# Mutating an antibody against a recombinase domain

The target is a resolvase/invertase-type recombinase catalytic domain-containing protein from Anaerolineae.

Target sequence: MDTKPLTSHEPARYRLLLQGRLSADWNDWLTDFVVAYEGEGQLVVTTITGTVRDQAGLFGLLSYVRDLGVPLIAVEWIN

Starting antibody Fv, numbered sequentially along each chain: VH: EVQLQQSGTVLARPGTSVKMSCKASGYTISKYFIHWVKQRPGQGLEWIGSIFPKNGHTNYKQKFKGKAKLTAVTSASTAYMEVNSLTNEDSAVYYCTRQDFQTPWSYWGQGTLVTVSA VL: DIQMTQTTSSLSASLGDRVTIGCRASQDTLGLLNWYQQKPDGAVRLLIYYADHLHSGVPSRFSGSGSGTHFSLTISNLEQEDIGTYFCHQTFDTPRTFGSGTKLEIK

Here is the predicted structure of the unmutated complex.
Amino acid sequence: MDTKPLTSHEPARYRLLLQGRLSADWNDWLTDFVVAYEGEGQLVVTTITGTVRDQAGLFGLLSYVRDLGVPLIAVEWIN
Amino acid sequence: EVQLQQSGTVLARPGTSVKMSCKASGYTISKYFIHWVKQRPGQGLEWIGSIFPKNGHTNYKQKFKGKAKLTAVTSASTAYMEVNSLTNEDSAVYYCTRQDFQTPWSYWGQGTLVTVSA
Amino acid sequence: DIQMTQTTSSLSASLGDRVTIGCRASQDTLGLLNWYQQKPDGAVRLLIYYADHLHSGVPSRFSGSGSGTHFSLTISNLEQEDIGTYFCHQTFDTPRTFGSGTKLEIK
Repeated sequence: MDTKPLTSHEPARYRLLLQGRLSADWNDWLTDFVVAYEGEGQLVVTTITGTVRDQAGLFGLLSYVRDLGVPLIAVEWIN
Repeated sequence: EVQLQQSGTVLARPGTSVKMSCKASGYTISKYFIHWVKQRPGQGLEWIGSIFPKNGHTNYKQKFKGKAKLTAVTSASTAYMEVNSLTNEDSAVYYCTRQDFQTPWSYWGQGTLVTVSA
Repeated sequence: DIQMTQTTSSLSASLGDRVTIGCRASQDTLGLLNWYQQKPDGAVRLLIYYADHLHSGVPSRFSGSGSGTHFSLTISNLEQEDIGTYFCHQTFDTPRTFGSGTKLEIK
């Protein structure tokens, strides 16, 4: 299986894993991203999955998460 | 249409506090950061801090910690900034602006002029 | 703090001109460099985000370029409504910081 190299100026699909729960109503307002939850109580985690326009878009998303004060667990490219 | 409507001009005395408002319409305020920006007369723009109204989480530029207090009331679709212990250095126009999820500060209020004088 | 430098504080040009405004960051902003216009009445709007992304509703005569620490805003076919002050802005790191602004006047 050939894997296409990721470039910095093309759209790319990512999954972010965050500690804790964002509000359930986030899905209605993150038009380009899907928000899902896994686990219960203190172990709940949030996934945000979607396409960023380029690598600057990815870092913009990461800065947004940092400003929320929610711990970032993982960032995964899902080609 | 997304709009941010800020409260009117304030004339204040040194040593007092002012609380200004930023009322949002055309969207749900709880899901977007609101940033506050200071502009002294004839000067550039200076970031004060931000609030995420849903959970009340705030970020401040260090010099404004303890000087400015950001709050929000989601049921009123309004963000607030209180500036305490006013001095002449606090005389400025203060803007609120919304940070979108994938774009930076795309919507700006019209500004609130605060004038501090004895 | 990331210092944003706009060495040109004011600029005078004619209608129809092509104008370029520069901005330099004291360290890499990872592409999180934005441009704002402040009209003479104080109204502020976003023009360009993430160096070269044209914001919705902004005329296509506005464009941005650059990477790393050097960026520019270009206005082609200058119009009377383009009078104002232009600020670059980094949103990579806290505190967010602005350039000092470049005032554009029409001769």

Every structure and outcome here is a computational prediction, not a laboratory measurement.

## 1. Heavy-chain F52N and N59H, light-chain R96Q

In CDR-H2, Phe52 packs against target Trp26, Tyr64 and Leu68. Asn59 hydrogen-bonds to target Asp67's backbone, while Arg96 salt-bridges its side chain. Better binder, worse, or equivalent?

Result: Predicted far worse. No reliable pose emerges. Losing Phe52's hydrophobic ring may contribute, but no mutation is isolated.

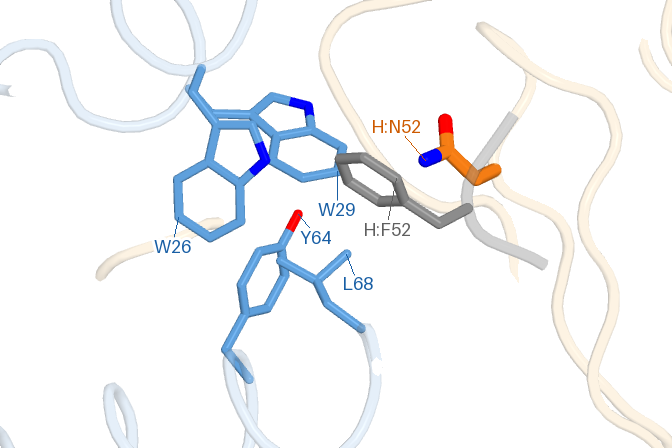
Heavy-chain F52N (old side chain gray, new orange) beside target Trp26, Tyr64 and Leu68 (blue). In every panel, a dashed line is a polar contact in that particular model; the text goes by what most predictions agree on, which may be fewer bonds.

## 2. Heavy-chain K31N, light-chain Y50L and T94V

Lys31 salt-bridges target Asp25, Tyr50 covers target Ala56 and Gly57, and Thr94 grazes target Arg66 and Asp67. Should we expect binding to change?

Result: Yes, predicted binding worsens greatly. The antibody cannot be placed confidently, leaving the cause open.

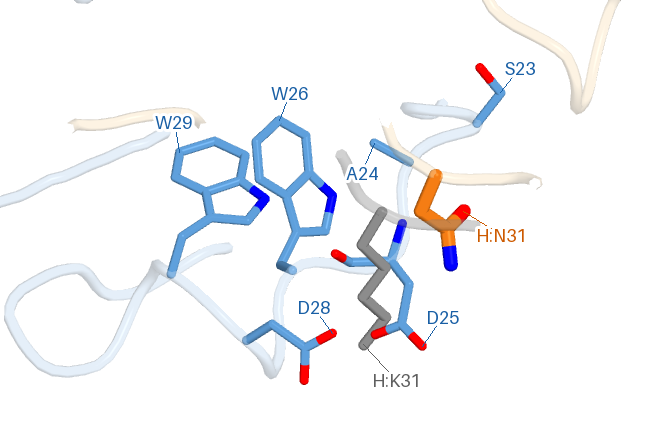
Heavy-chain K31N near target Asp25 and Trp29.

## 3. Heavy-chain Q102F, light-chain L30K and D93E

Gln102 touches target Phe33, Leu30 touches target Phe59, and Asp93 salt-bridges target Arg66. Harmful or helpful?

Result: Roughly neutral in the prediction. Phe102 and Lys30 keep those partners, lysine perhaps through its hydrocarbon stem. Glu93 loses the bridge.

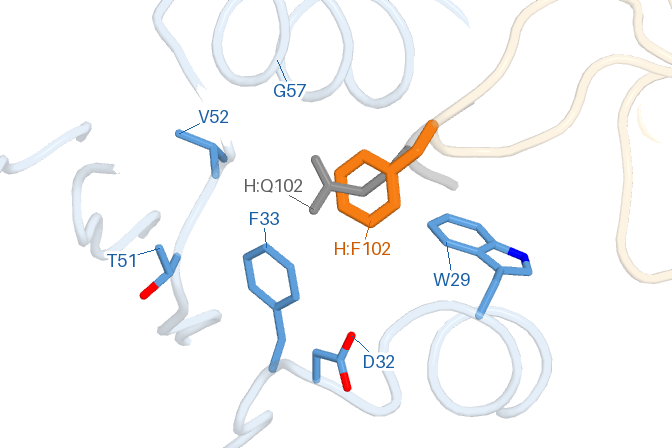
Heavy-chain Q102F near target Phe33.

## 4. Light-chain L30I, Y50W and H53K

Leu30 meets target Phe59. In CDR-L2, Tyr50 covers target Ala56 and Gly57, and His53 hydrogen-bonds to target Asp54. Is association disrupted?

Result: Yes, modelled association weakens. Packing persists and Lys53 gains a salt bridge to target Asp54, although heavy-chain Lys31 leaves target Trp29. These contacts do not clearly explain the decline.

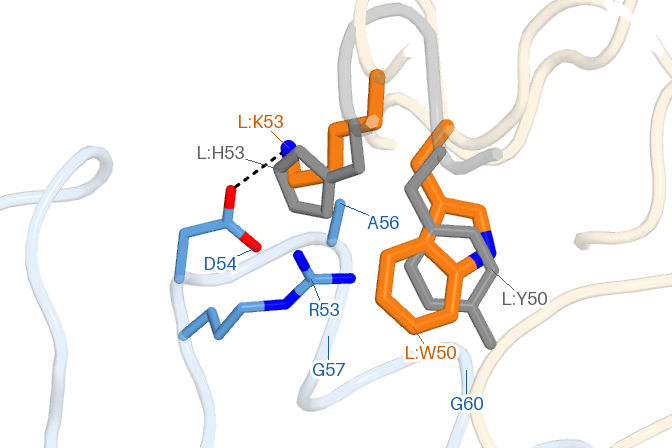
Light-chain Y50W and H53K near target Asp54, Ala56 and Gly57.

## 5. Light-chain Y50L

Tyr50 lies against helical target residues Ala56 and Gly57. Is leucine alone a good idea?

Result: A bad idea; predicted binding drops sharply. No convincing pose remains, so Y50L could account for mutant 2. A flat ring probably suits this shallow surface better than a branched side chain.

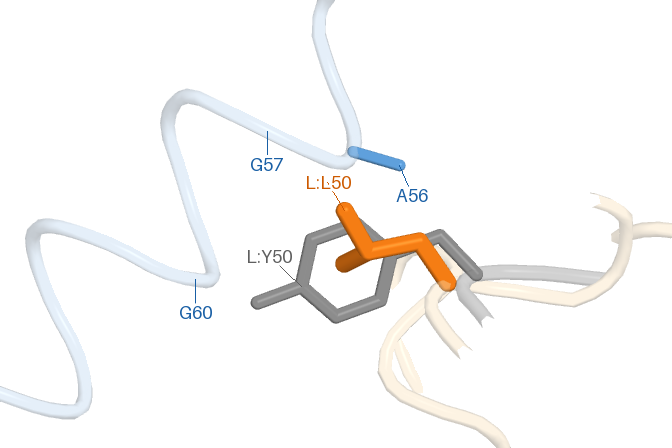
Light-chain Y50L near target Ala56, Gly57 and Gly60.

## 6. Heavy-chain F101I and Q102N, light-chain L30S

In CDR-H3, Phe101 contacts target Trp26, Leu30, Phe33, Leu61 and Tyr64, and Gln102 touches target Phe33. Light-chain Leu30 meets target Phe59. Can we order this mutant without losing binding?

Result: Yes, predicted binding holds. Ile101 contacts target Trp29, Leu61 and Tyr64, Asn102 skims target Asp32, and Ser30 keeps its partner. The ring at 101 seems dispensable.

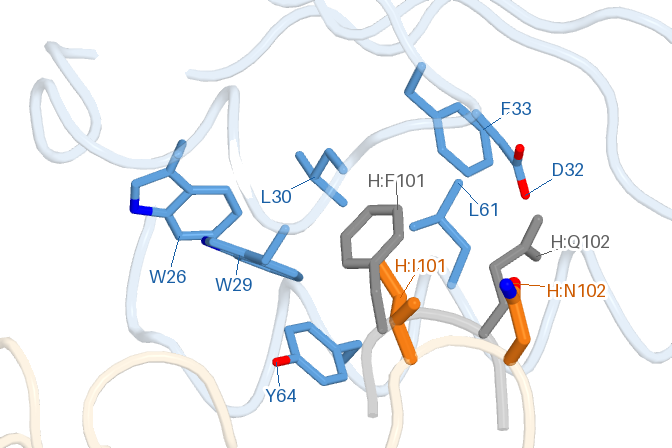
Heavy-chain F101I and Q102N near target Trp29, Phe33 and Tyr64.

## 7. Light-chain T91S

Thr91, in CDR-L3, only brushes target Ser63 and Arg66. Better, worse, or equivalent?

Result: A better predicted binder, and the new parent sequence. Ser91 merely brushes target Ser63, so contacts offer no explanation. Removing a methyl group may let the loop settle.

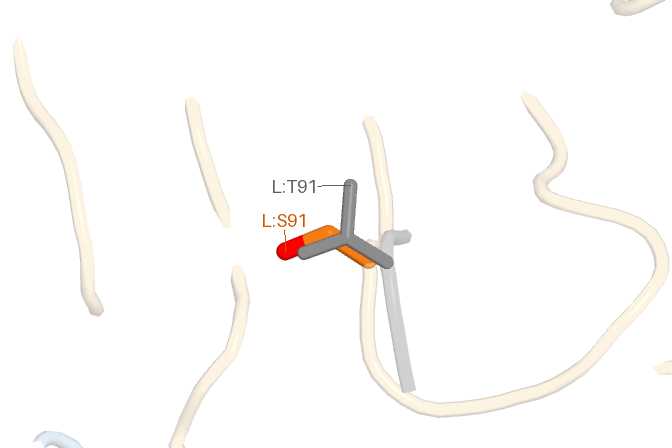
Light-chain T91S, with no target residue close enough to draw.

## 8. Heavy-chain F101P, light-chain L30K and T94L

Phe101 fills the hydrophobic patch around target Trp29 and Tyr64, Leu30 meets target Phe59, and Thr94 grazes target Arg66. Does binding stay intact or change?

Result: Predicted binding improves, and all three mutations join the parent sequence. Pro101 retains target Trp29 and Tyr64, Lys30 keeps its partner, and Leu94 grazes target Arg66 and Asp67. Proline may stiffen CDR-H3, but the credit cannot be divided.

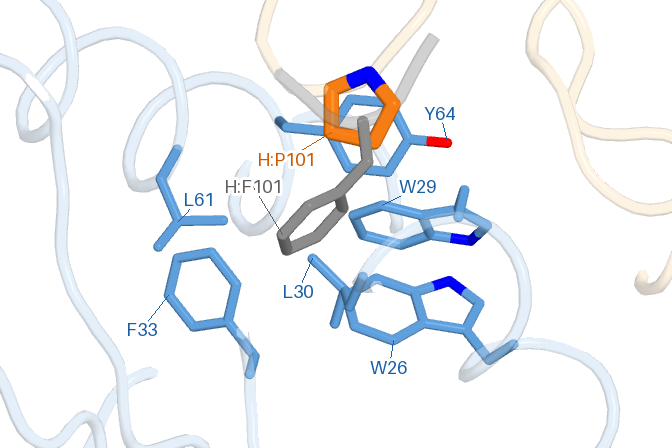
Heavy-chain F101P near target Trp29 and Tyr64.

## 9. Heavy-chain F33L, H57Y and P101Q

Phe33 packs against target Tyr64, Asp67 and Leu68, His57 against target Leu68 and Gly69, and Pro101 against target Trp29 and Tyr64. Harmful or helpful?

Result: Very harmful to the modelled complex. Those contacts survive, but heavy-chain Asn59 loses its hydrogen bond to target Asp67. Poorer fit or a looser CDR-H3 could contribute.

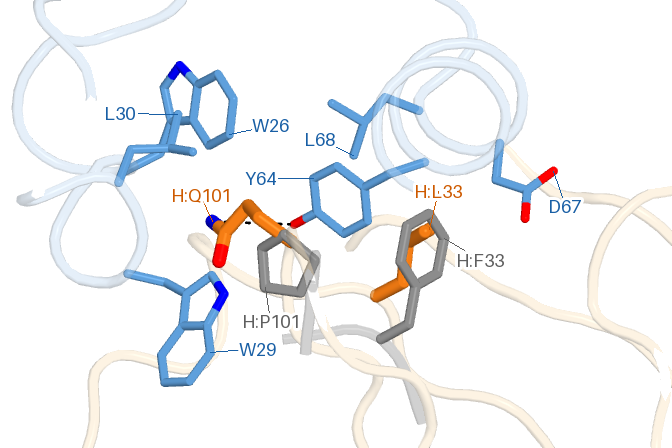
Heavy-chain P101Q and F33L near target Trp29, Tyr64 and Leu68.

## 10. Heavy-chain Y32F and H57R, light-chain R96Q

Tyr32 touches target Trp29, and His57 touches target Leu68 and Gly69. Arg96 salt-bridges target Asp67 but sits near the like-charged target Arg66. Does this mutant disrupt association?

Result: No, predicted association is essentially unaffected. Phe32 makes only glancing contact, and Arg57 adds a hydrogen bond to target Asp67's backbone. Gln96 sheds both attraction and repulsion, which may cancel.

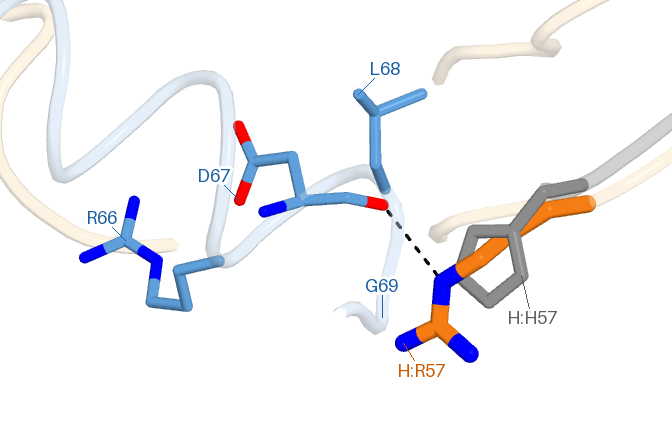
Heavy-chain H57R near target Asp67, Leu68 and Gly69.

## 11. Heavy-chain K31S, Y32F and K54G

In the current parent sequence, Lys31 and Lys54 salt-bridge target Asp28 and Asp25 respectively, and Tyr32 touches target Trp29. Good idea or bad?

Result: Good; predicted affinity rises, and this becomes the parent sequence. Both bridges vanish, but Ser31 hydrogen-bonds to target Asp25, Trp29 and Tyr64, and Phe32 packs against target Asp28 and Trp29. Heavy-chain Thr28 and Ser30 also gain contacts. Together, the smaller residues probably let CDR-H1 approach more closely.

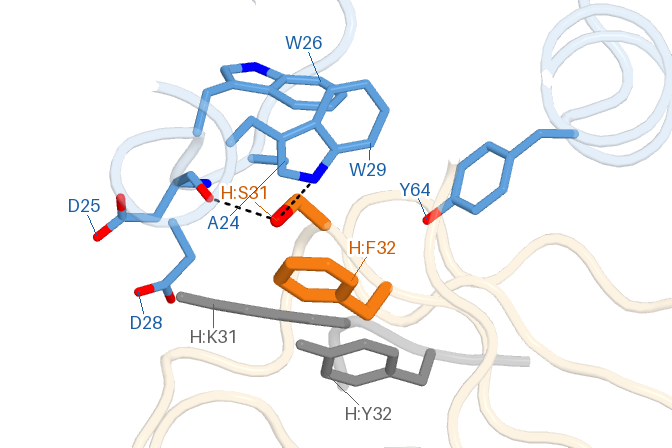
Heavy-chain K31S and Y32F near target Asp25, Asp28 and Trp29.

## 12. Light-chain G31S, L32S and H53W

Gly31 grazes target Ala56, Leu32 covers target Ala56, Phe59 and Gly60, and His53 hydrogen-bonds to target Asp54. Is this safe to order?

Result: No, binding is expected to drop. Ser31 adds nothing, Trp53 keeps the hydrogen bond, and Ser32 hardly reaches the helix. Lost hydrophobic packing is a plausible cause.

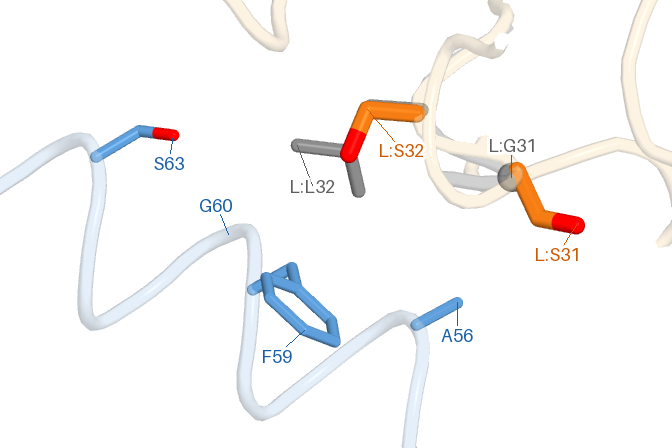
Light-chain L32S and G31S near target Ala56, Phe59 and Gly60.

## 13. Heavy-chain T28V, light-chain G31Y and D93G

Thr28 touches target Asp25 and makes a backbone hydrogen bond with target Asp28. Gly31 grazes target Ala56, and Asp93 salt-bridges target Arg66. Better, worse, or equivalent?

Result: A worse predicted binder. Val28 disengages, heavy-chain Ser30 and Ser31 lose hydrogen bonds to target Asp25, Tyr31 gains nothing, and Gly93 cannot form the bridge. Since mutant 3 tolerates losing that bridge, the CDR-H1 losses may matter more.

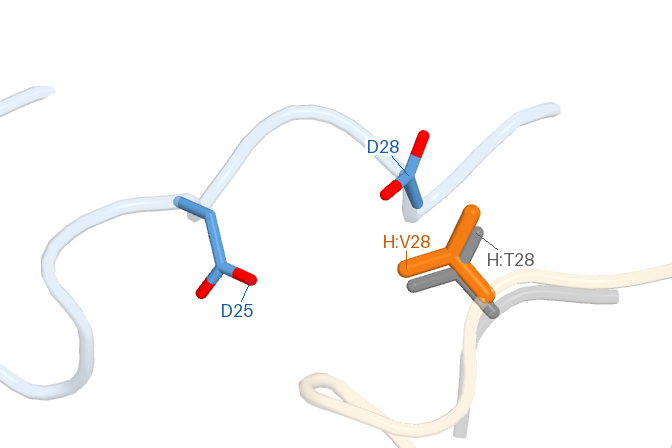
Heavy-chain T28V near target Asp25 and Asp28.

## 14. Light-chain L94I

Leu94, in CDR-L3, now rests against target Asp67. Should we expect a change?

Result: Predicted binding stays intact. Ile94 only skims target Arg66 and Asp67, suggesting that exact packing here matters little.

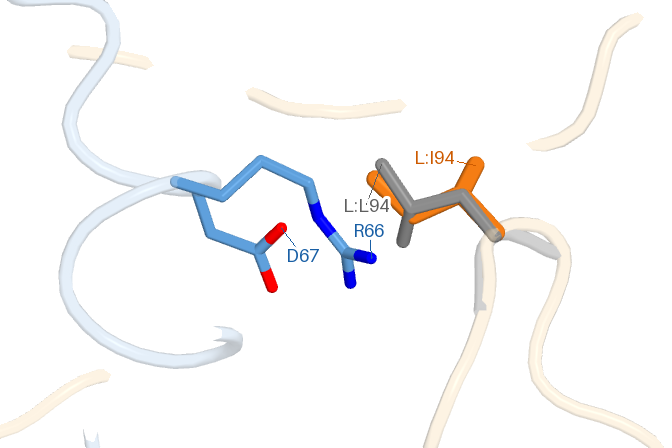
Light-chain L94I near target Arg66 and Asp67.

## 15. Heavy-chain H57L

His57 meets target Leu68 and Gly69 where a helix ends. Harmful or helpful?

Result: Harmful, by prediction. Leu57 retains only target Leu68, and heavy-chain Thr28 and Ser30 lose contacts, hinting at a shifted pose. Histidine and arginine may suit this edge through their reach and polarity, although tyrosine's presence in mutant 9 suggests these are no guarantee.

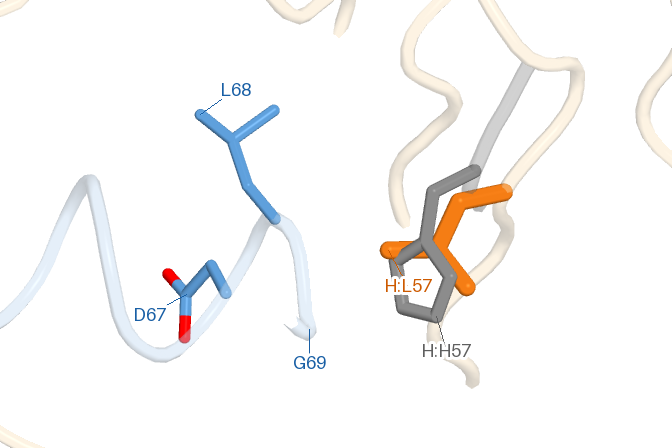
Heavy-chain H57L near target Asp67, Leu68 and Gly69.

## What the target wants

The best design is mutant 11, predicted to bind far better than the start, with a confidently modelled interface. It carries heavy-chain K31S, Y32F, K54G and F101P, and light-chain L30K, T91S and T94L.

Final sequence: VH: EVQLQQSGTVLARPGTSVKMSCKASGYTISSFFIHWVKQRPGQGLEWIGSIFPGNGHTNYKQKFKGKAKLTAVTSASTAYMEVNSLTNEDSAVYYCTRQDPQTPWSYWGQGTLVTVSA VL: DIQMTQTTSSLSASLGDRVTIGCRASQDTKGLLNWYQQKPDGAVRLLIYYADHLHSGVPSRFSGSGSGTHFSLTISNLEQEDIGTYFCHQSFDLPRTFGSGTKLEIK

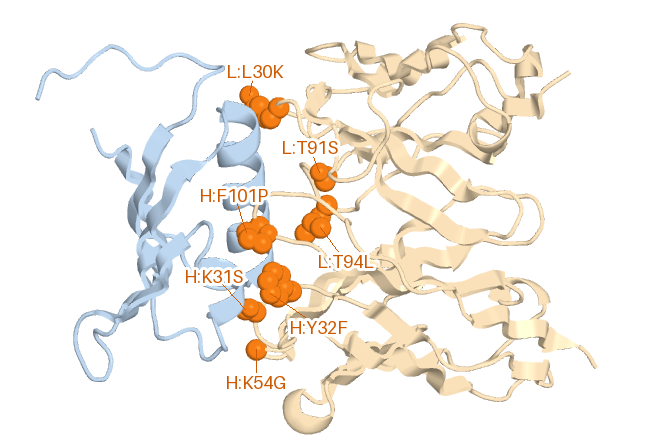
The final complex, target pale blue and antibody pale orange, with mutated side chains as orange spheres.

The predictions favor aromatic heavy-chain Phe33 and Phe52 against target Tyr64 and Leu68, with His57 alongside and compact Pro101 near target Trp29. Around target Asp25 to Trp29, they favor small hydrogen-bonding residues, heavy-chain Thr28, Ser30 and Ser31, with Phe32 and Gly54 nearby.

On the light chain, they favor Tyr50's ring and hydrophobic Leu32 over the target helix from Ala56 to Gly60, plus small Ser91. Positions 30 and 94 appear tolerant, and individual salt bridges seem expendable.

The clearest mutations to avoid are light-chain Y50L and heavy-chain H57L, each unfavorable alone. Replacing heavy-chain Thr28, Phe33 or Phe52, or light-chain Leu32, also looks risky, though that evidence comes only from combined mutations.